# Fitting a nanobody to a phytoene/squalene synthase family protein

How can a few antibody loops grip a largely helical surface that mixes oily side chains with polar and charged ones? Nonpolar groups need a close fit, while polar groups need partners to replace the water they lose. That is the problem posed by this site on a phytoene/squalene synthase family protein from Flavobacteriales.

The target sequence, possibly a single domain, is: MKEIFDIVSYRSSEITTKLYSTSFSLGIKALDRELHKPIYAIYGFVRLADEIVDTFHNFDKETLLSKFKHDTHESIKDKISLNPILNSFQDVVNSYNIDLDLVDTF

The starting nanobody is: EVQLVESGGGLVQAGESLRLSCAASGSIDNFELLGWYRQPPGKQREGVAAILIKGFIVYAESVKGRFAISKANAKNTVYLQMNSLRPEDTAVYYCKVGDDENEYWGQGTQVTVSS

A model of the two together, with the target as the first chain:
């Protein structure tokens, strides 16, 4: 069911955020249940994009980044992605009408 | 260390507008989160709006379409424009900035909306 996959997607973005930035996650957790999901989804997306640029040195980073950018736009258009990080991100972008120009700045 | 000072609160009638300002003692350029939070009387502090990394903006559902968050990096200031105010918007409003390592809070400004 897509509802279960959406839950998994948001949990994946939360786990990504917490593993890469525990102090940021702790500061958010104390104060704002309604904003946790979109914040984690956005941060998880940005962190994954940054890993392609900064960490994956033994791989073809330009090809990976190009594919990531393409998949991001497809996910927003299709309102789904099999990549859990992109799936939660597209849900937030579509729910909050986030400017697509910001997505292109990667 | 960055110090934050909120201003612009006050008493207004329902339907009116207020603009809150949060002046930082240092640069706000590199924080991953610039946000406004509020604590209604007798309730827990809740998030209102935030500017996130790469300029993404999020709003609490209860304020979408009425409130607008913005910043002026040259002035190290974060703003919250609050339109169509309702009595349930009554709260102490706090500014927050943060990154991976740090978070800083202002001391708050009272907003009271009478019916």
């Amino acid at each position: 069911m897509k509802e279960i996959f959406d839950i998994v997607s948001y949990r994946s973005s939360e786990i990504t955020t917490k593993l890469y930035s525990t102090s940021f996650s702790l500061g958010i957790k104390a104060l704002d249940r309604e904003l946790h999901k979109p914040i984690y989804a956005i941060y998880g997306f940005v962190r994954l994009a940054d890993e392609i640029v900064d960490t994956f040195h033994n791989f073809d980073k330009e090809t990976l980044l190009s594919k990531f950018k393409h998949d991001t736009h497809e996910s927003i258009k299709d309102k789904i992605s099999l990549n859990p990080i992109l799936n939660s991100f597209q849900d937030v972008v579509n729910s909050y009408n986030i400017d697509l120009d910001l997505v292109d700045t990667f | 260390e960055v110090q934050l000072v909120e201003s612009g609160g006050g008493l207004v009638q329902a339907g009116e507008s207020l603009r809150l300002s949060c002046a930082a003692s240092g640069s706000i350029d590199n924080f991953e989160l610039l946000g406004w939070y509020r604590q209604p009387p007798g309730k827990q502090r809740e998030g209102v709006a935030a500017i996130l990394i790469k300029g993404f903006i999020v709003y609490a559902e209860s304020v979408k379409g009425r409130f607008a968050i913005s910043k002026a990096n040259a002035k190290n200031t974060v703003y919250l424009q609050m339109n169509s105010l309702r009595p349930e918007d009554t709260a102490v409003y706090y500014c927050k900035v943060g990154d991976d390592e740090n978070e800083y809070w202002g001391q708050g400004t009272q907003v009271t909306v009478s019916s």

All structures here are computed, so every effect on binding is a prediction rather than a measurement. Residues are numbered sequentially along each chain, without an antibody numbering scheme. Each candidate is built from, and compared with, the best design so far, called the incumbent. The first incumbent is the starting nanobody, which has no reliably modelled placement on the target.

## The binder's CDR loops

What comes of L33I in CDR1 with E103D in CDR3? The candidate scores below the incumbent. One substitution moves a branch and the other shortens an acid, but neither design docks convincingly, so contacts offer no explanation.

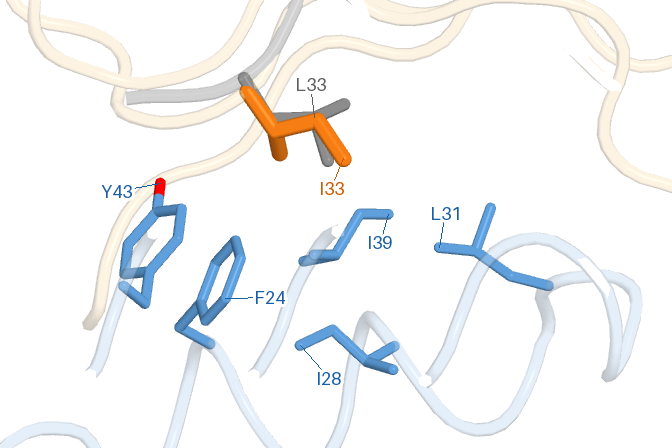
L33I near target Phe24, Ile28 and Ile39, with the old side chain gray, the new one orange and target residues blue. These views use one predicted model apiece and draw its polar contacts as dashes; the description keeps to bonds found in a majority of the models.

How does E32L in CDR1 fare with K54G in CDR2? Predicted affinity falls. Two charges disappear, and the binder's placement remains too uncertain to say which change matters.

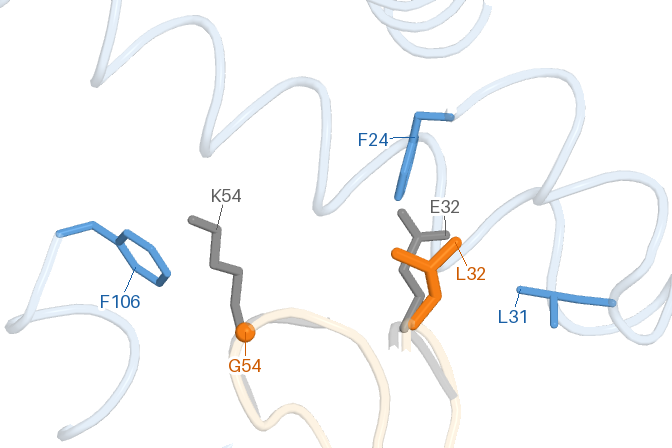
E32L and K54G near target Phe24, Leu31 and Phe106, with the old binder laid onto the new pose.

What does E32N do alone? Its predicted effect is negative. A shorter, neutral amide replaces the acid, again without a dependable complex to interpret.

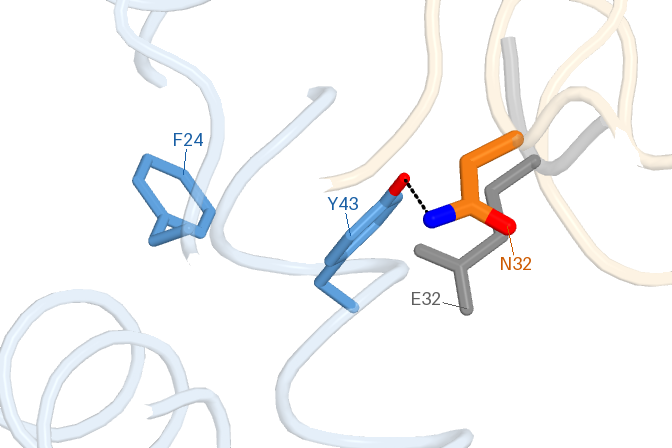
E32N beside target Phe24 and Tyr43.

What about F56L and V58L, both in CDR2? The modelled interaction gets weaker. Both positions stay hydrophobic while changing shape, but the unsettled pose leaves the cause open.

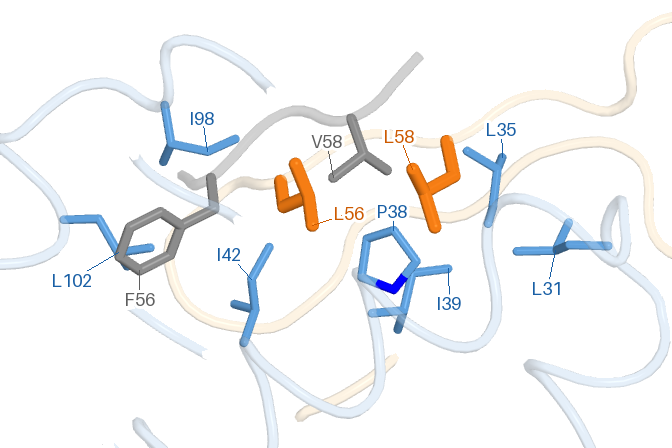
F56L and V58L near target Leu35, Ile39, Ile42 and Leu102.

Where does E32Q with F56A rank? It scores below the incumbent. The pair removes a charge and an aromatic ring, and yields no trustworthy contacts.

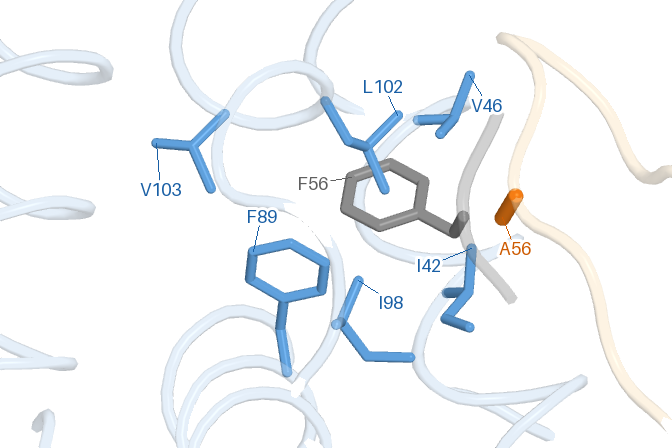
F56A near target Ile42, Val46, Phe89 and Leu102.

What follows from L33Y in CDR1 and G98Q in CDR3? Predicted affinity rises, and this candidate becomes the incumbent. A credible pose emerges, with binder Tyr33 and Gln98 both lying against target Phe24. A new ring and a side chain where glycine had none plausibly help cradle that phenylalanine, though their contributions cannot be separated here.

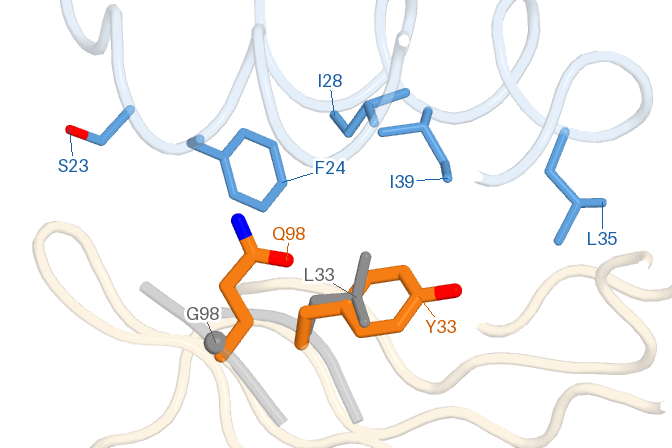
L33Y and G98Q with target Ser23, Phe24, Ile28 and Ile39.

## Around target Phe24 and Val46

How does the design respond to K54M with Q98D? The pair is predicted to be severely damaging. In the incumbent, binder Lys54 rests on target Val46 and Phe106, and Gln98 on Phe24; the candidate has no dependable pose. A short acid may sit poorly against an aromatic ring, but the methionine could also be responsible.

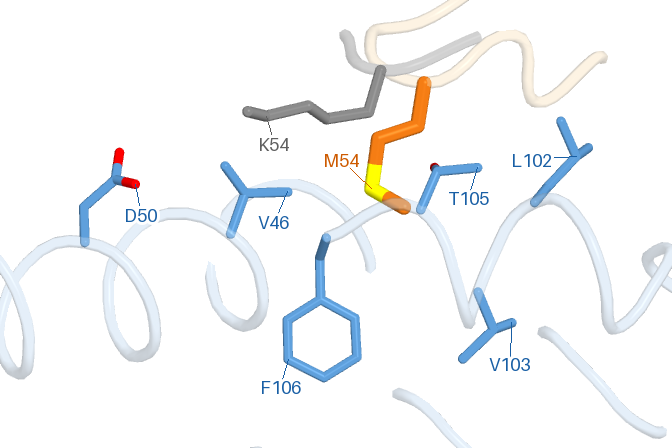
K54M near target Val46, Asp50 and Phe106.

What happens when E32N accompanies I53M in CDR2? The modelled interaction gets stronger, and both are carried forward. Binder Glu32 gives up a hydrogen bond to target Tyr43 and a salt bridge with Arg47, while Asn32 settles against Phe24. Binder Met53 keeps the isoleucine's partners, target Tyr43 and Val46. Elsewhere, binder Tyr33 reaches target Ile28, and binder Asp100 gains a backbone hydrogen bond to target Ser21.

This adjusted fit may outweigh the lost polar bonds. E32N alone set the starting design back, so either it depends on context or Met53 supplies the gain.

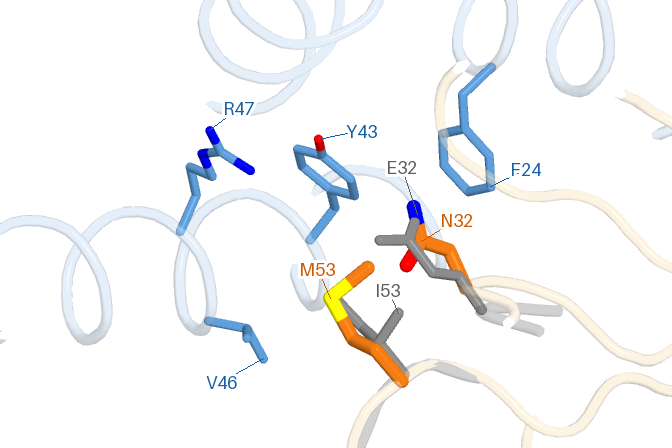
E32N and I53M with target Phe24, Tyr43, Val46 and Arg47.

What is the effect of N32G with G55D in CDR2? Predicted affinity falls sharply, and the pose becomes unreliable. Glycine removes the side chain that met target Phe24, while aspartate adds charge where binder Gly55 only grazed target Leu102. Either could upset the fit, as could altered loop flexibility.

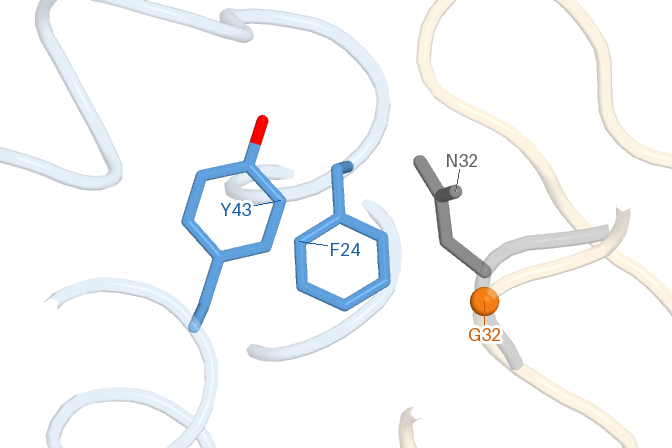
N32G beside target Phe24 and Tyr43.

How does N32M compare? It is predicted to be tolerated, scoring about level, and the incumbent keeps Asn32. Binder Met32 maintains contact with target Phe24 and also reaches Tyr43. The amide therefore seems dispensable, and the extra contact brings no clear gain.

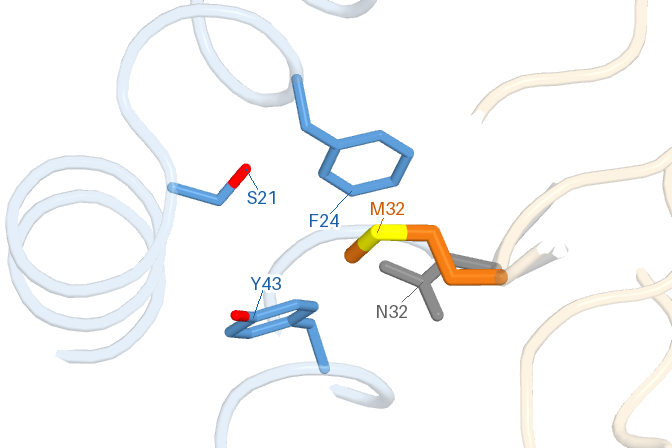
N32M with target Ser21, Phe24 and Tyr43.

What do Y33L and K54R do together? The candidate scores below the incumbent. Binder Tyr33 spans target Phe24, Ile28 and Ile39, whereas Leu33 retains only Phe24. Binder Arg54 keeps the lysine's contacts with target Val46 and Phe106 and adds a salt bridge with Asp50. Binder Gln98 gains a hydrogen bond to the target's Phe24 backbone, while binder Phe56 loses target Phe106. The new polar bonds apparently cannot repay the lost packing.

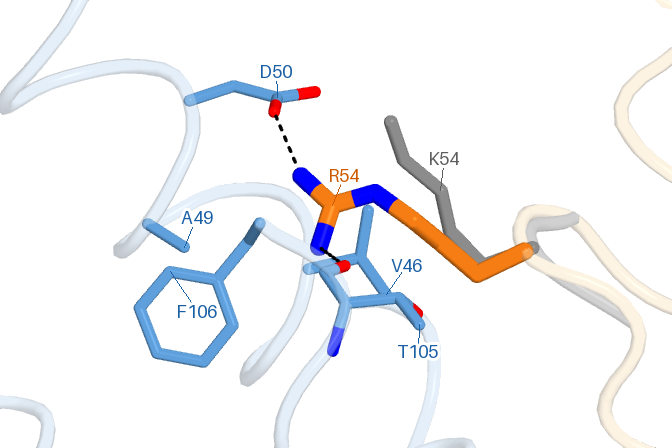
K54R with target Val46, Asp50 and Phe106.

And Y33L by itself? The predicted effect is strongly negative. Binder Leu33 again loses target Ile28 and Ile39, and the same Gln98 hydrogen bond appears. This isolates the value of tyrosine, probably its broad reach across nonpolar side chains. The milder loss in the previous candidate suggests that Arg54 partly compensates there.

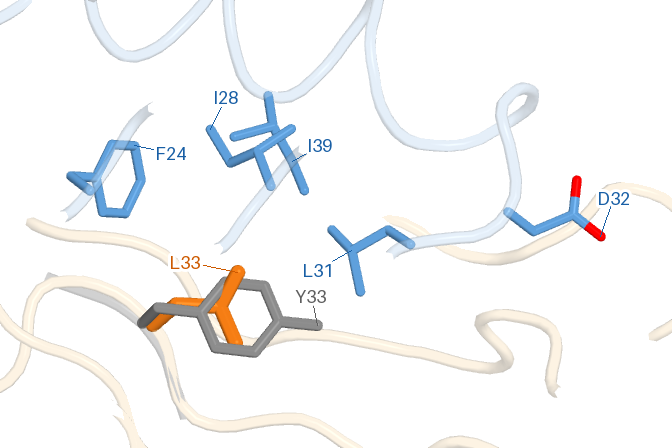
Y33L with target Phe24, Ile28 and Ile39.

## Binder Phe56 and the CDR3 loop

What results from F56L with Q98I? The modelled interaction gets much weaker, and no convincing pose remains. Binder Phe56 had nestled among target Ile42, Val46, Phe89, Ile98, Leu102 and Phe106, a hollow that leucine may underfill. Binder Gln98 had touched target Phe24 and hydrogen-bonded to the Ser23 backbone, a bond that isoleucine's side chain cannot make. Either loss could account for the result.

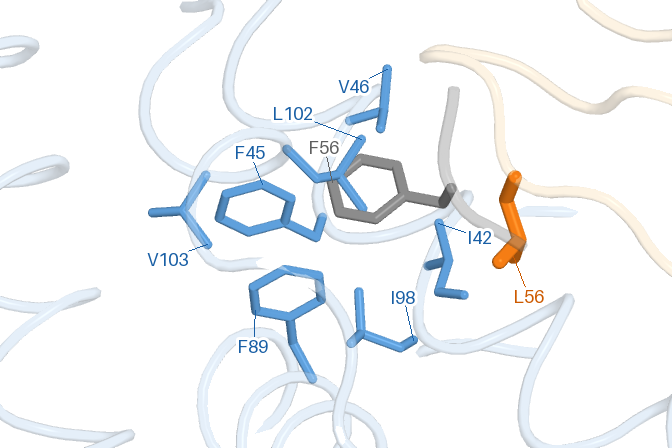
F56L among target Ile42, Val46, Phe89, Ile98 and Leu102.

How about F56V with D100T in CDR3? The candidate scores far below the incumbent and cannot be placed reliably. Valine offers the hollow still less bulk. Binder Asp100 had hydrogen-bonded to target Ser21 and Tyr43 and formed a salt bridge with Arg47; threonine can hydrogen-bond but lacks the charge. The two effects remain entangled.

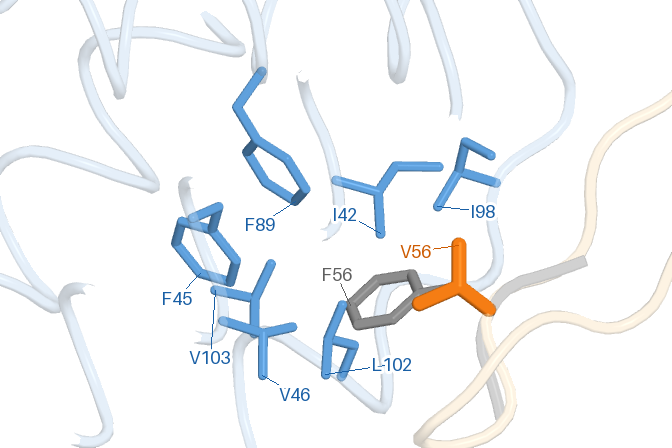
F56V among target Ile42, Val46, Phe89, Ile98 and Leu102.

What does D100I with E103G bring? Predicted affinity drops steeply, and the docking becomes uncertain. Isoleucine cannot reproduce the polar side-chain bonds of binder Asp100, whereas binder Glu103 only brushed target Gly27. That makes D100I the likelier cause, though it is not isolated.

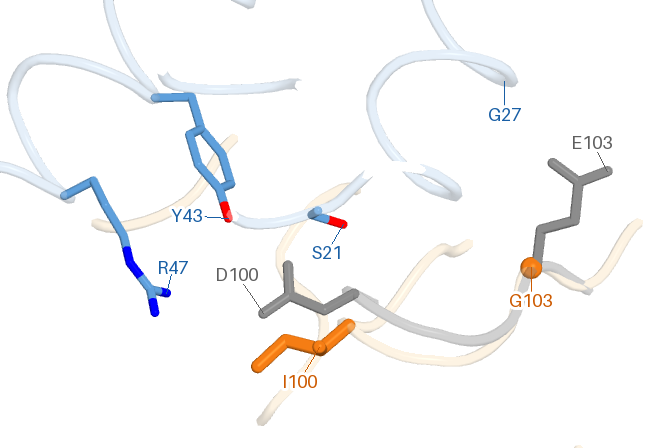
D100I and E103G near target Ser21, Gly27, Tyr43 and Arg47, with the variant laid onto the earlier design's pose.

How do D100Y and N32G fare? They are predicted to be highly damaging, again leaving no settled pose. Tyrosine puts a bulky neutral ring where the acid paired with target Arg47, and glycine removes a side chain from Phe24. Each position has featured in another steep decline, so neither can be singled out.

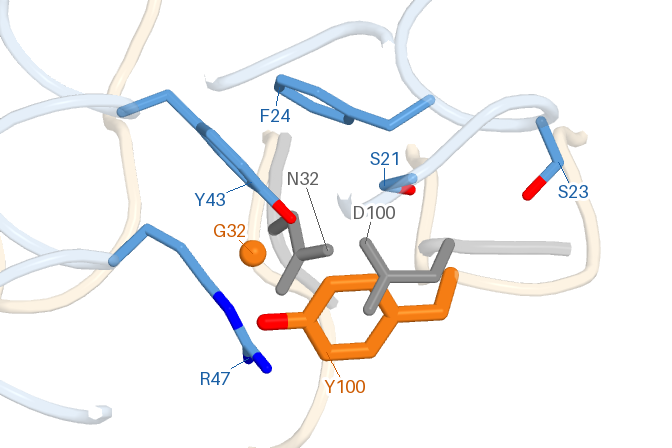
D100Y and N32G near target Ser21, Phe24, Tyr43 and Arg47.

## The flanks of CDR2

What does K54W do alone? It is predicted to be advantageous and joins the incumbent. Binder Trp54 keeps the lysine's contacts with target Val46 and Phe106 and extends to Phe45 and Ala49, although binder Phe56 loses Phe106. The broad indole ring probably covers this nonpolar helix face better than a slender, charged chain.

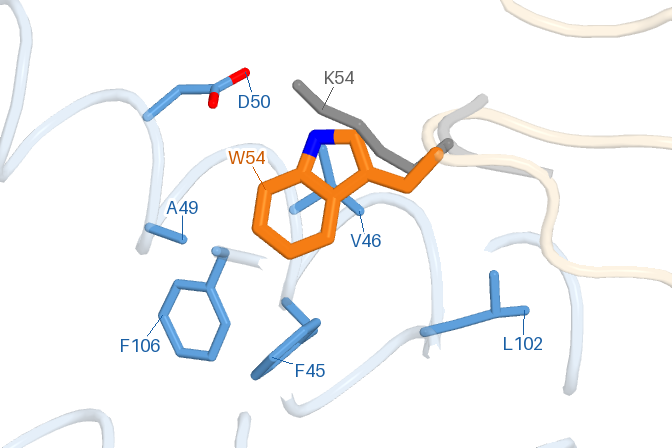
K54W with target Phe45, Val46, Ala49 and Phe106.

What comes of V58I with E103G? The candidate scores above the incumbent and replaces it. Binder Val58 touched target Leu35; Ile58, one carbon larger, also reaches Ile39. Binder Gly103 makes no lasting contact, while binder Glu101 gains a backbone hydrogen bond to target Ser23. Fuller packing, a more flexible CDR3 or both may explain the gain. Its inclusion here also suggests that E103G was not the main problem when paired with D100I.

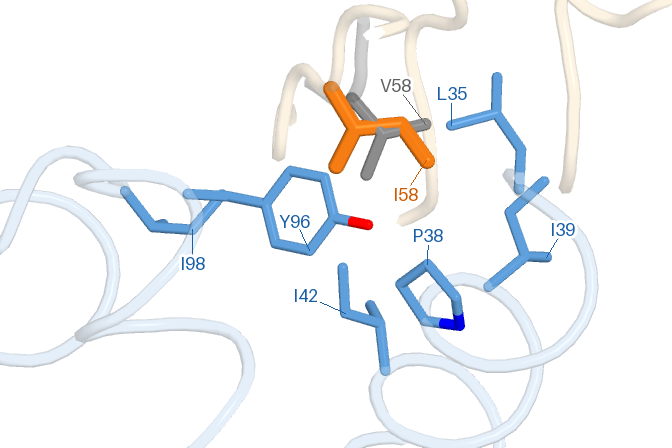
V58I near target Leu35, Ile39 and Ile42.

## The interface as a whole

That candidate is the best overall, carrying E32N, L33Y, I53M, K54W, V58I, G98Q and E103G. It scores far above the start, though its modelled interface is only moderately certain.

Its sequence is: EVQLVESGGGLVQAGESLRLSCAASGSIDNFNYLGWYRQPPGKQREGVAAILMWGFIIYAESVKGRFAISKANAKNTVYLQMNSLRPEDTAVYYCKVQDDENGYWGQGTQVTVSS

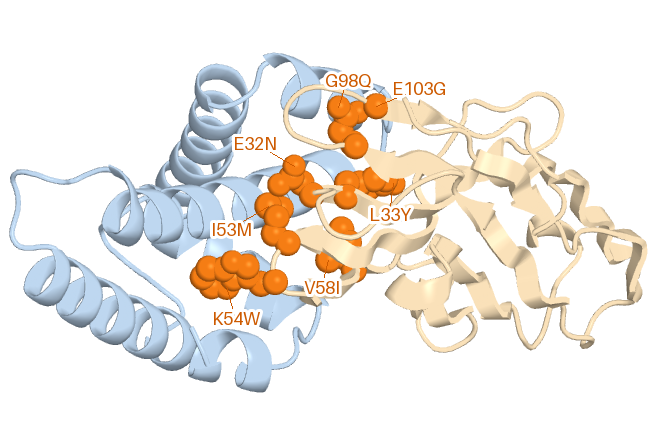
The final complex, with the target pale blue, the binder pale orange and side chains that differ from the start as orange spheres.

The predictions favor broad hydrophobic coverage, with the clearest evidence for two aromatic binder residues: Tyr33 across target Phe24, Ile28 and Ile39, and Trp54 over target Phe45, Val46, Ala49 and Phe106. They also support keeping binder Phe56 against target Ile42, Phe89, Ile98, Leu102 and Val103, although it was only ever replaced alongside another residue. Binder Leu52, Met53 and Ile58 fill out the nonpolar surface, and position 32 accepts asparagine or methionine beside target Phe24.

At the polar edge, the models favor an amide at binder position 98, bonding to target Ser23, and a short acid at 100, meeting target Ser21, Tyr43 and Arg47; this evidence also comes from paired substitutions. Binder Glu101 adds its backbone bond, while the unvaried framework residues Tyr37 and Gln44 meet target Leu31 and Arg33, respectively.

The predictions argue against leucine at binder position 33 and, more tentatively, against shrinking Phe56, replacing Gln98 or Asp100, or putting glycine at 32. An added contact or salt bridge is no assurance of higher predicted affinity, especially when aromatic packing is lost along the way.